Scientist: The target is a bacterial BFD-like [2Fe-2S]-binding domain-containing protein.

Target sequence: MSPDDELCLCFHVTMRKVQNFCRIEKPRRASQLSECGGAGTGCGWCRPFLQRIFENQQRSEAEELPSAEEYQASRTVYIRDKKSRKEGDS

Starting minibinder: SSEEVKEMLDQFMDTLEDIAKELKNAKTKDEKEDTRDSIKYAMKFQKKKIRQFEEQGVKGIDFDDFRKRIEKFSKLVQ

Predicted structure:
């Protein structure tokens, strides 16, 4: 994942915007990253990745996220699996 | 399309329900506070996105129903 890639596809929030938010606003909790354009508030896919980014920024370490292509493909599976689980739970 | 927007709004509701379940399962005070903040931000930005779709003239969607469903979560963040 590079800085211009979208981390939150629902609200079109880039990796760079989230990283800059962490450096400038210095959030105390990972949930506060959602003030950055609503990241993580849509489909929920990026919530664990936001947690990882928050933790790595606390240690000033590089993020090791999948490529944008892998990230988007995995999101599609996540959304489909979540829908099937909810439709089948009765 | 209106079908794609409805799908996105259904995902919004699923996310709120998932976070509400996390709140019920949270064990520490810090976990509870973090999860309440997540609900608060989700309500805020989901309502904003709904308003944007409404202003864009998206038809065939009961936006008031989605807003009412979102507002039911407000009691969890009070």
């Amino acid at each position: 994942m590079s800085p211009d890639d979208e981390l939150c596809l629902c609200f079109h929030v880039t990796m760079r915007k989230v990283q800059n938010f962490c450096r400038i606003e210095k959030p105390r909790r990972a949930s506060q990253l959602s003030e950055c354009g609503g990241a993580g508030t849509g489909c929920g896919w990026c919530r664990p990745f936001l947690q990882r980014i928050f933790e790595n920024q606390q240690r000033s370490e590089a993020e090791e996220l999948p490529s944008a292509e892998e990230y988007q493909a995995s999101r599609t599976v996540y959304i489909r699996d979540k829908k099937s689980r909810k439709e089948g739970d009765s | 399309s209106s079908e794609e927007v409805k799908e996105m709004l259904d995902q919004f509701m699923d996310t709120l329900e998932d976070i509400a379940k996390e709140l019920k399962n949270a064990k520490t005070k810090d976990e509870k506070e973090d999860t309440r903040d997540s609900i608060k931000y989700a309500m805020k930005f989901q309502k904003k996105k709904i308003r944007q779709f409404e202003e864009q003239g998206v038809k065939g969607i009961d936006f008031d129903d989605f807003r009412k469903r979102i507002e039911k979560f407000s009691k969890l963040v009070q």

All structures and binding outcomes here are predicted, not measured.

What does F12→H do? In the binder's first helix, F12 rests against target F11 and G42.

Colleague: Predicted binding is about level, so the starting design remains the reference. Histidine keeps only the G42 contact, but its ring may fill enough of the space.

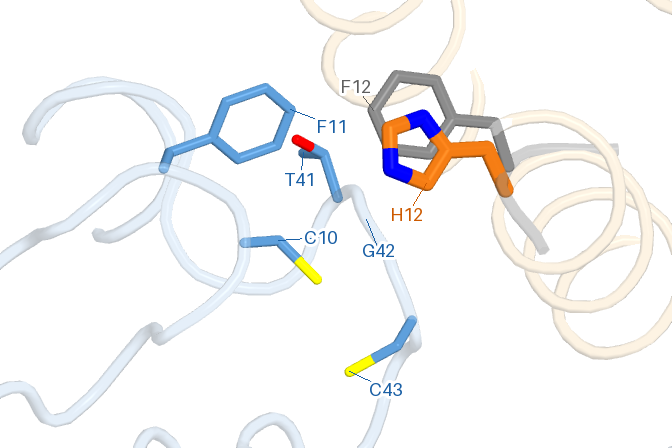
F12→H near target F11 and G42, with the old side chain gray, the new one orange and target residues blue. Here and below, any dashes link polar atoms that lie close in one sampled model; a bond that most other predictions lack is treated as absent in the text.

Scientist: And F45→K? In the second helix, F45 lies against target F11, E35, G37, G38 and T41.

Colleague: That is a far poorer predicted binder, with no reliable placement. A flexible, charged chain probably cannot cover this glycine-rich loop as a flat ring does.

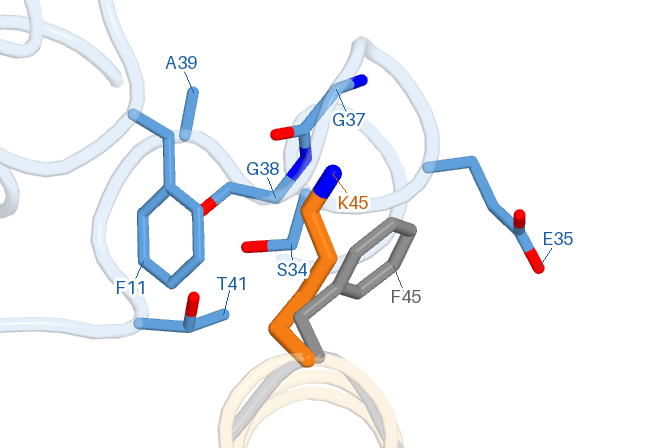
F45→K overlaid on the reference pose, near target F11, G37 and G38.

Scientist: What about D34→H, Y41→L, F45→Y and I61→V together? D34 touches target R29 and hydrogen-bonds to S31, Y41 meets target S31, Q32, S34 and E35, and loop residue I61 has no lasting contact.

Colleague: The prediction hardly moves. Histidine only grazes the target, leucine retains S34 and E35, and tyrosine covers F11, G37 and G38, apparently standing in for phenylalanine.

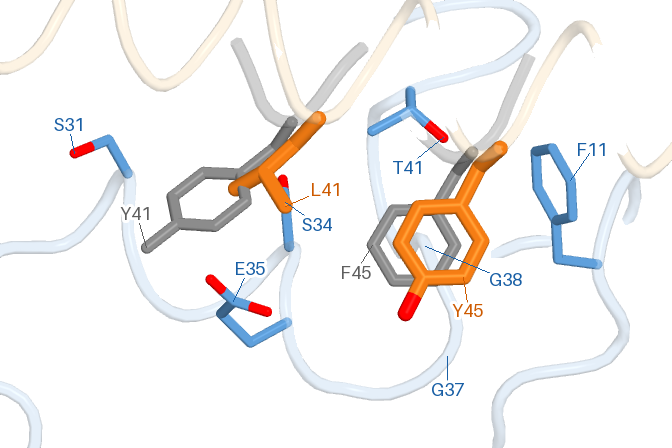
F45→Y and Y41→L near target F11, S34, E35 and G37.

Scientist: Suppose D34→L and F45→M come with D14→Q and D18→Y. Those two first-helix aspartates form salt bridges with target K86 and K82, respectively.

Colleague: This is computed to be strongly unfavorable, and no dependable pose emerges. Losing the ring, the salt bridges or the hydrogen bonds could each contribute.

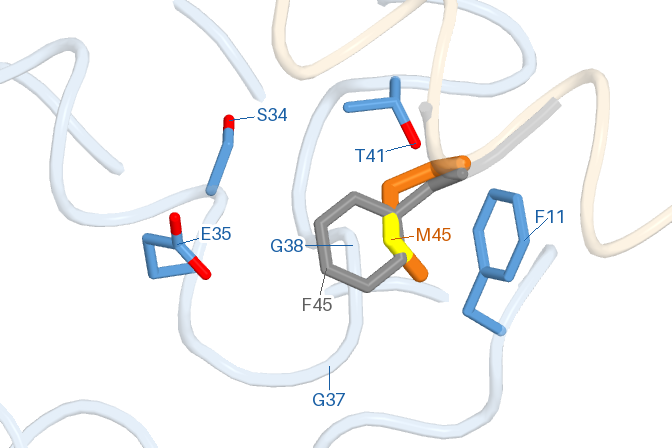
F45→M overlaid on the reference pose, near target F11, G38 and T41.

Scientist: How does D34→H fare with E17→Y? In the first helix, E17 pairs with target K86.

Colleague: Predicted binding is essentially unchanged. Tyrosine finds no stable partner, suggesting that salt bridge is dispensable. Histidine sits against target A30 and S31 and keeps a hydrogen bond to the S31 backbone.

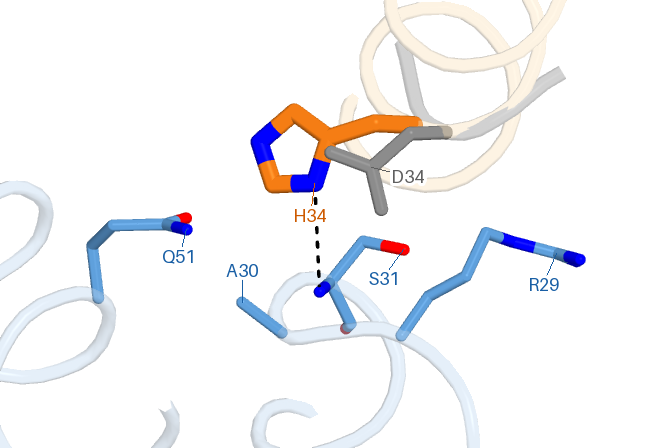
D34→H near target R29, A30 and S31.

Scientist: And Q11→Y with K44→Y? First-helix Q11 touches target C43 and I79, while second-helix K44 pairs with target E35.

Colleague: The pair is computed to be neutral. Y11 keeps the same neighbors, while Y44 gives up the salt bridge with no evident net cost.

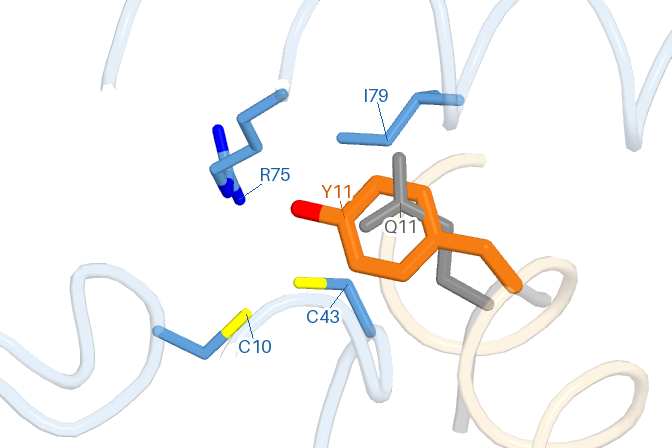
Q11→Y near target C43 and I79.

Scientist: What of Y41→L with Q46→N? Q46, also in the second helix, hydrogen-bonds to the backbone of target T41.

Colleague: This is a better predicted binder and becomes the reference. Leucine keeps target S34 and E35, while asparagine only brushes F11 and T41. Binder F12 gains target C10, and binder T15 gains packing against C43 and a hydrogen bond to K82. Smaller side chains may let the first helix settle closer, though neither substitution is isolated.

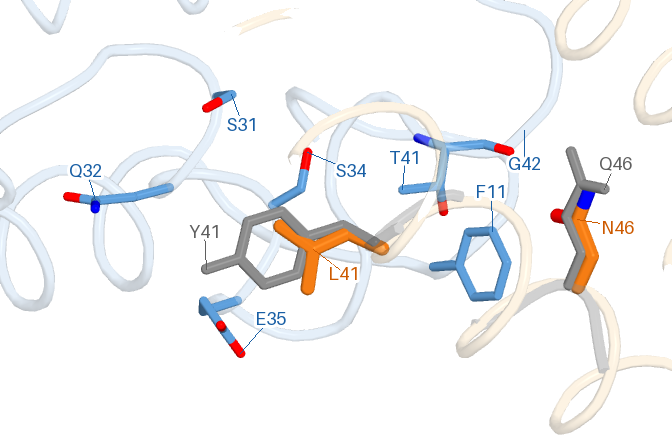
Y41→L and Q46→N near target S34, E35 and T41.

Scientist: Binder F12 now touches target C10, F11 and G42. What does F12→A do?

Colleague: It is expected to hurt. Alanine reaches only G42, and binder F45 also loses target F11. Since histidine is tolerated, some bulk here probably supports the neighboring packing.

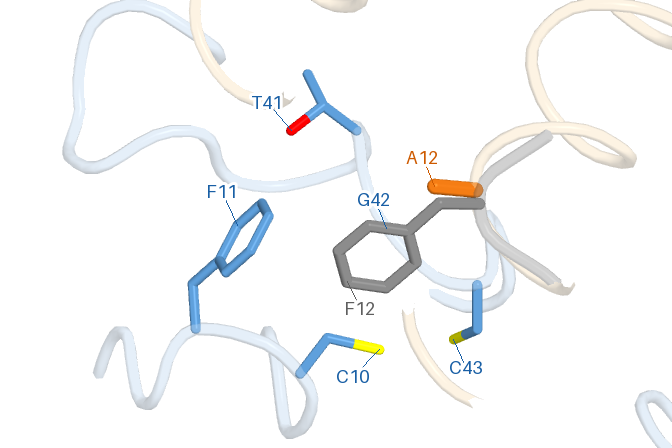
F12→A near target C10, F11 and G42.

Scientist: And K49→Y? This second-helix lysine lies against target F11 and hydrogen-bonds to the C10 backbone.

Colleague: It is a poorer predicted binder. Tyrosine keeps F11 and bonds to the target's G37 backbone instead, but binder F12 loses C10 and binder F45 loses F11. Another ring may crowd this cluster.

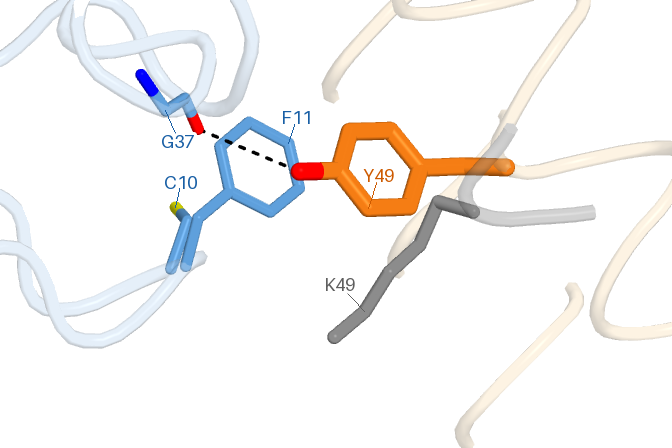
K49→Y near target C10, F11 and G37.

Scientist: How about Q11→R with F45→L? Q11 currently touches target I79, and F45 covers target F11, G37, G38 and T41.

Colleague: They are expected to hurt badly, and the binder cannot be placed with confidence. Hydrophobicity alone may be insufficient at position 45, although the arginine could share the blame.

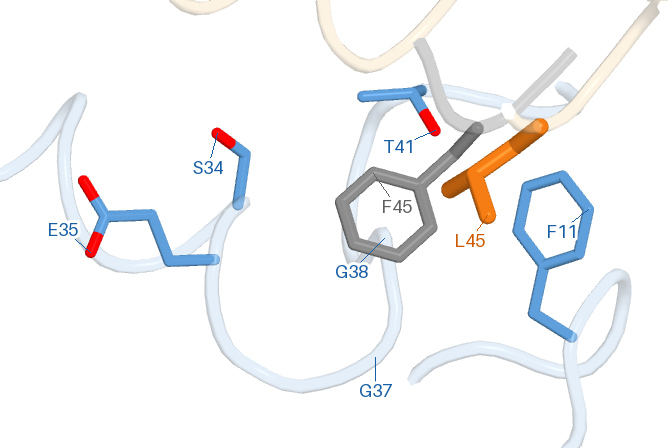
F45→L near target F11, G37 and G38.

Scientist: Take F45→G with first-helix M13→I and K21→E, plus T28→S in a loop. Those three have no persistent target contacts.

Colleague: The variant is computed to be highly unfavorable. The three still make none, glycine scarcely reaches target F11 and T41, and binder A42 loses T41. The missing ring is the likeliest cause.

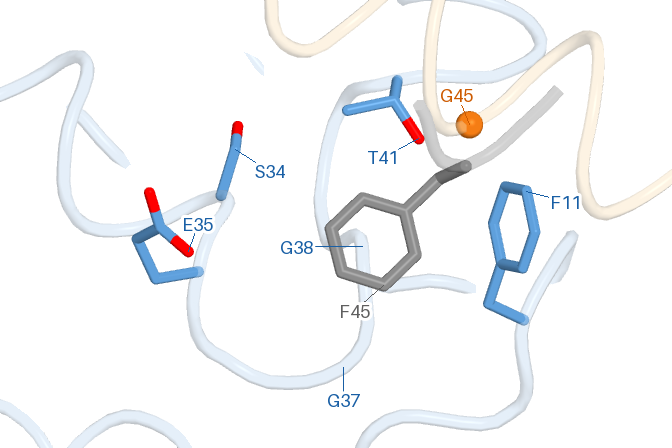
F45→G near target F11 and T41.

Scientist: What about S38→A? This second-helix serine only skims target S31 and R47.

Colleague: It is expected to help, and it joins the reference. Alanine makes equally little contact, but binder D34 adds packing against target S31 and a hydrogen bond to the A30 backbone, while binder D37 bonds to target Q32. Alanine favors helices and may position these neighbors better.

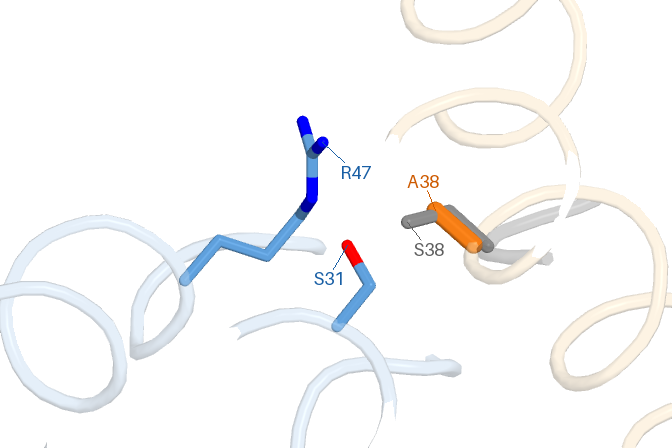
S38→A near target S31 and R47.

Scientist: And F45→Y alone, where the ring covers target F11, G37, G38 and T41?

Colleague: Predicted binding holds steady. Tyrosine preserves those contacts, suggesting that the ring matters and the hydroxyl adds little. The reference keeps phenylalanine.

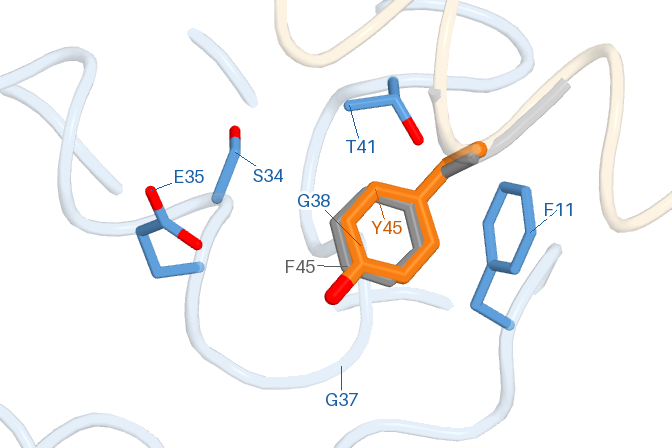
F45→Y near target F11, G37, G38 and T41.

Scientist: Now combine F45→Y and F12→A with E7→R and D37→M. First-helix E7 pairs with target K83, and second-helix D37 engages target R29 and Q32.

Colleague: That is a much poorer predicted binder. Arginine has no stable partner, alanine makes only faint contact, and methionine trades the polar links for packing against target S31. Tyrosine still covers its patch and is tolerated alone, so the other substitutions probably account for the drop.

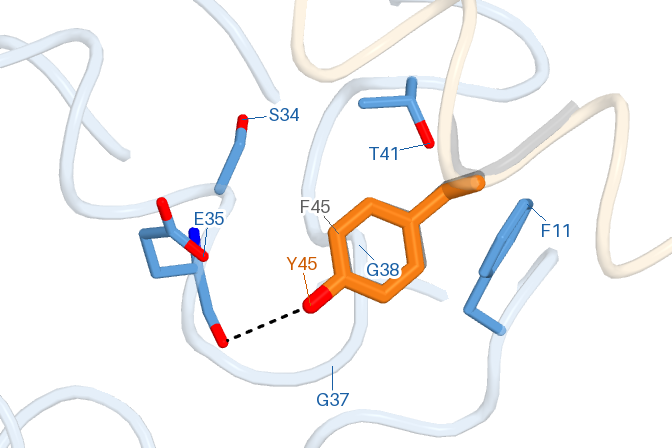
F45→Y near target F11, E35, G37 and G38.

Scientist: What of E3→K and I19→M in the first helix, with E33→L and K40→R in the second? I19 touches target R47, E33 lies against target R29 in a salt bridge, and the others lack regular contacts.

Colleague: The set is computed to be favorable, and all four enter the reference. M19 keeps target R47, L33 rests against R29, R40 gains a salt bridge to target E35, and K3 stays uninvolved. The new bridge or nonpolar packing along the target's arginines may explain it, but the credit cannot be divided.

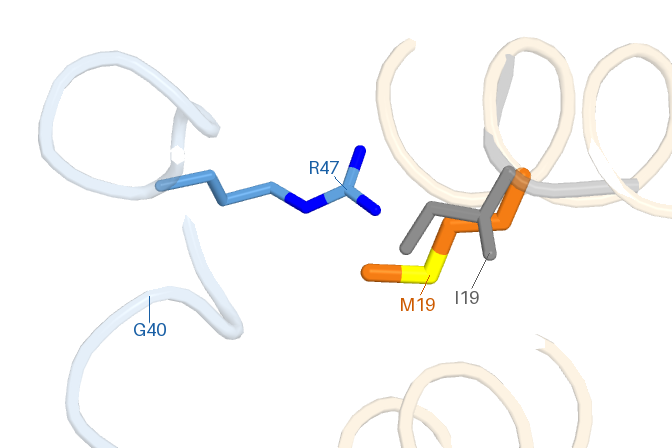
I19→M near target G40 and R47.

Scientist: And D14→W, where the aspartate leans on target K86?

Colleague: Predicted binding is much the same. Tryptophan spreads over target K83, K86 and E87, but extra contact with these flexible, charged side chains seems to be worth little.

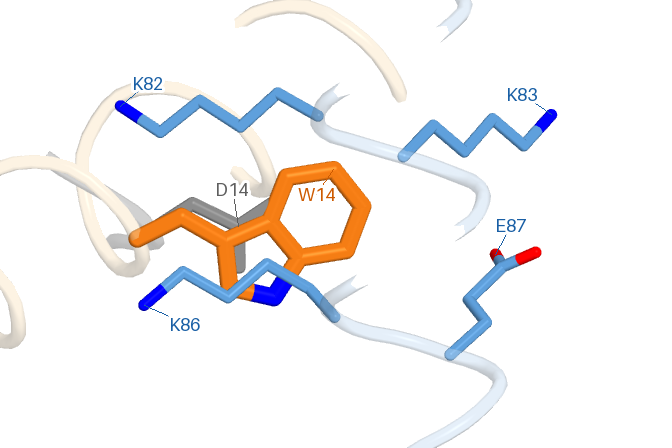
D14→W near target K83, K86 and E87.

Scientist: Consider E22→R, D30→H, D37→R and F45→V. First-helix E22 pairs with target R47, second-helix D30 grazes target R29, and D37 and F45 hold their usual patches.

Colleague: This is expected to hurt greatly, and the pose is uncertain. Besides removing the ring, it puts positive charges where acids faced target arginines, so repulsion may compound lost packing.

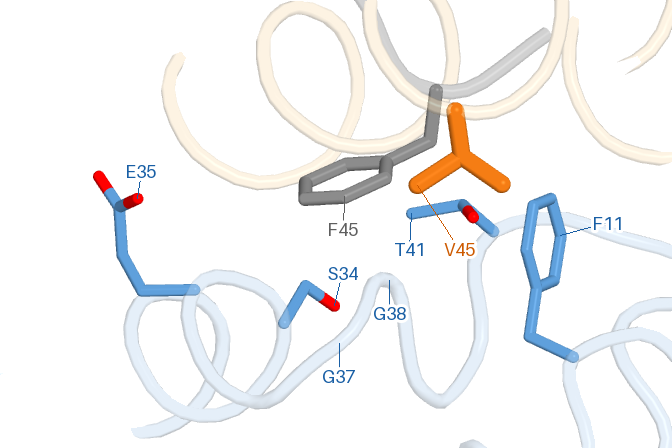
F45→V overlaid on the reference pose, near target F11, G37 and G38.

Scientist: What does L33→S do, given that leucine rests against target R29?

Colleague: It gives a far poorer predicted binder. Serine hardly reaches R29, binder D34 loses its A30 bond and S31 packing, and binder D37 loses target Q32. Leucine's length probably braces this region, as the earlier glutamate may have done too.

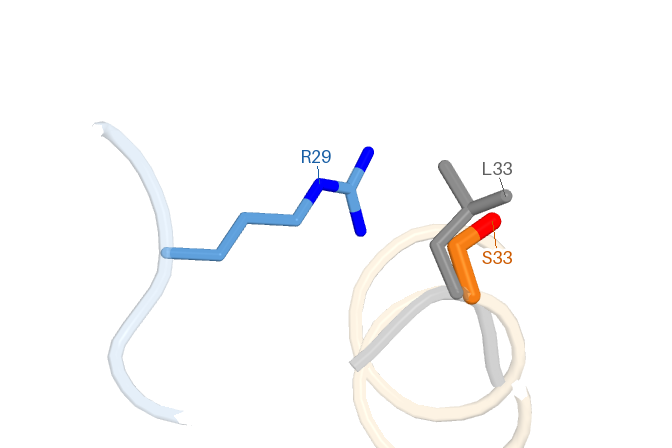
L33→S near target R29.

Scientist: And A38→S with F45→Y? A38 skims target S31 and R47, while F45 covers target F11, G37 and G38.

Colleague: The pair is computed to be unfavorable. Serine still only skims, and tyrosine keeps its patch and adds target T41. However, binder L33, D34 and D37 lose their links to target R29, A30 and Q32, respectively. The earlier single substitutions point to serine as the likely cause.

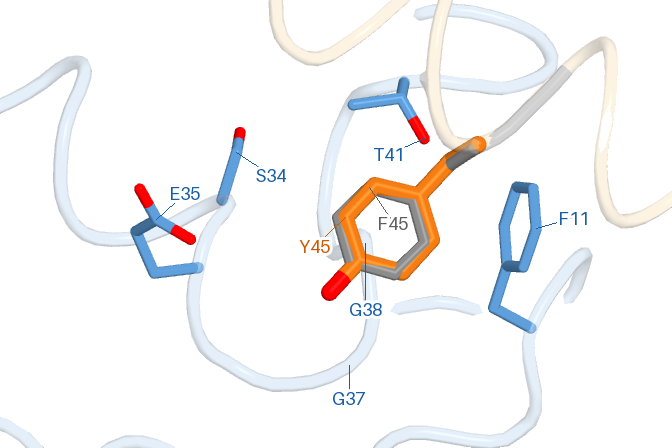
F45→Y near target F11, G37, G38 and T41.

Scientist: Which design comes out best overall?

Colleague: The reference carrying E3→K, I19→M, E33→L, S38→A, K40→R, Y41→L and Q46→N. It is a far better predicted binder than the start, with a confidently modelled interface.

Its sequence: SSKEVKEMLDQFMDTLEDMAKELKNAKTKDEKLDTRDAIRLAMKFNKKKIRQFEEQGVKGIDFDDFRKRIEKFSKLVQ

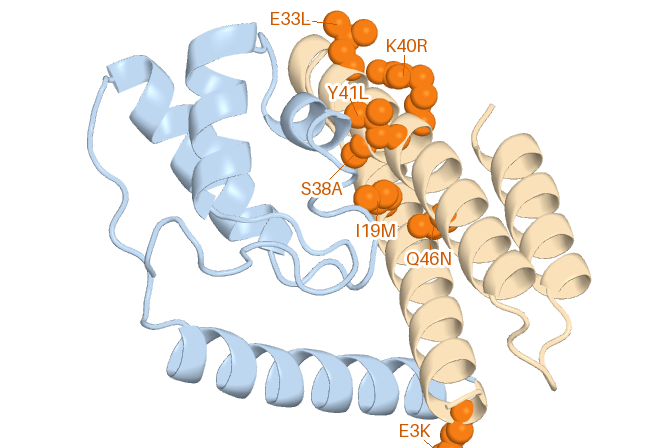
The final complex, with the target pale blue, the binder pale orange and side chains that differ from the start as orange spheres.

Scientist: So what does this target want from a binder?

Colleague: The predictions favor phenylalanine or tyrosine at binder position 45, over target F11, G37 and G38, supported by a bulky residue at 12 and lysine at 49. They also favor leucine at 33 against target R29 and alanine at 38, which appear to help binder D34 and D37 hydrogen-bond to target A30 through Q32.

Around these, binder T15 bonds to the target backbone at G42 and C43. Binder acids at 17, 18, 22 and 37 face target lysines and arginines, and binder R40 and K44 face target E35, though some of these bridges seem dispensable. Binder M19, R40, L41 and N46 are favored only as parts of combinations.

The predictions argue against losing the ring at 45, shrinking 12 or 33 to a tiny side chain, tyrosine at 49 and serine at 38. Less certainly, they also disfavor positive charges opposite target R29 and R47.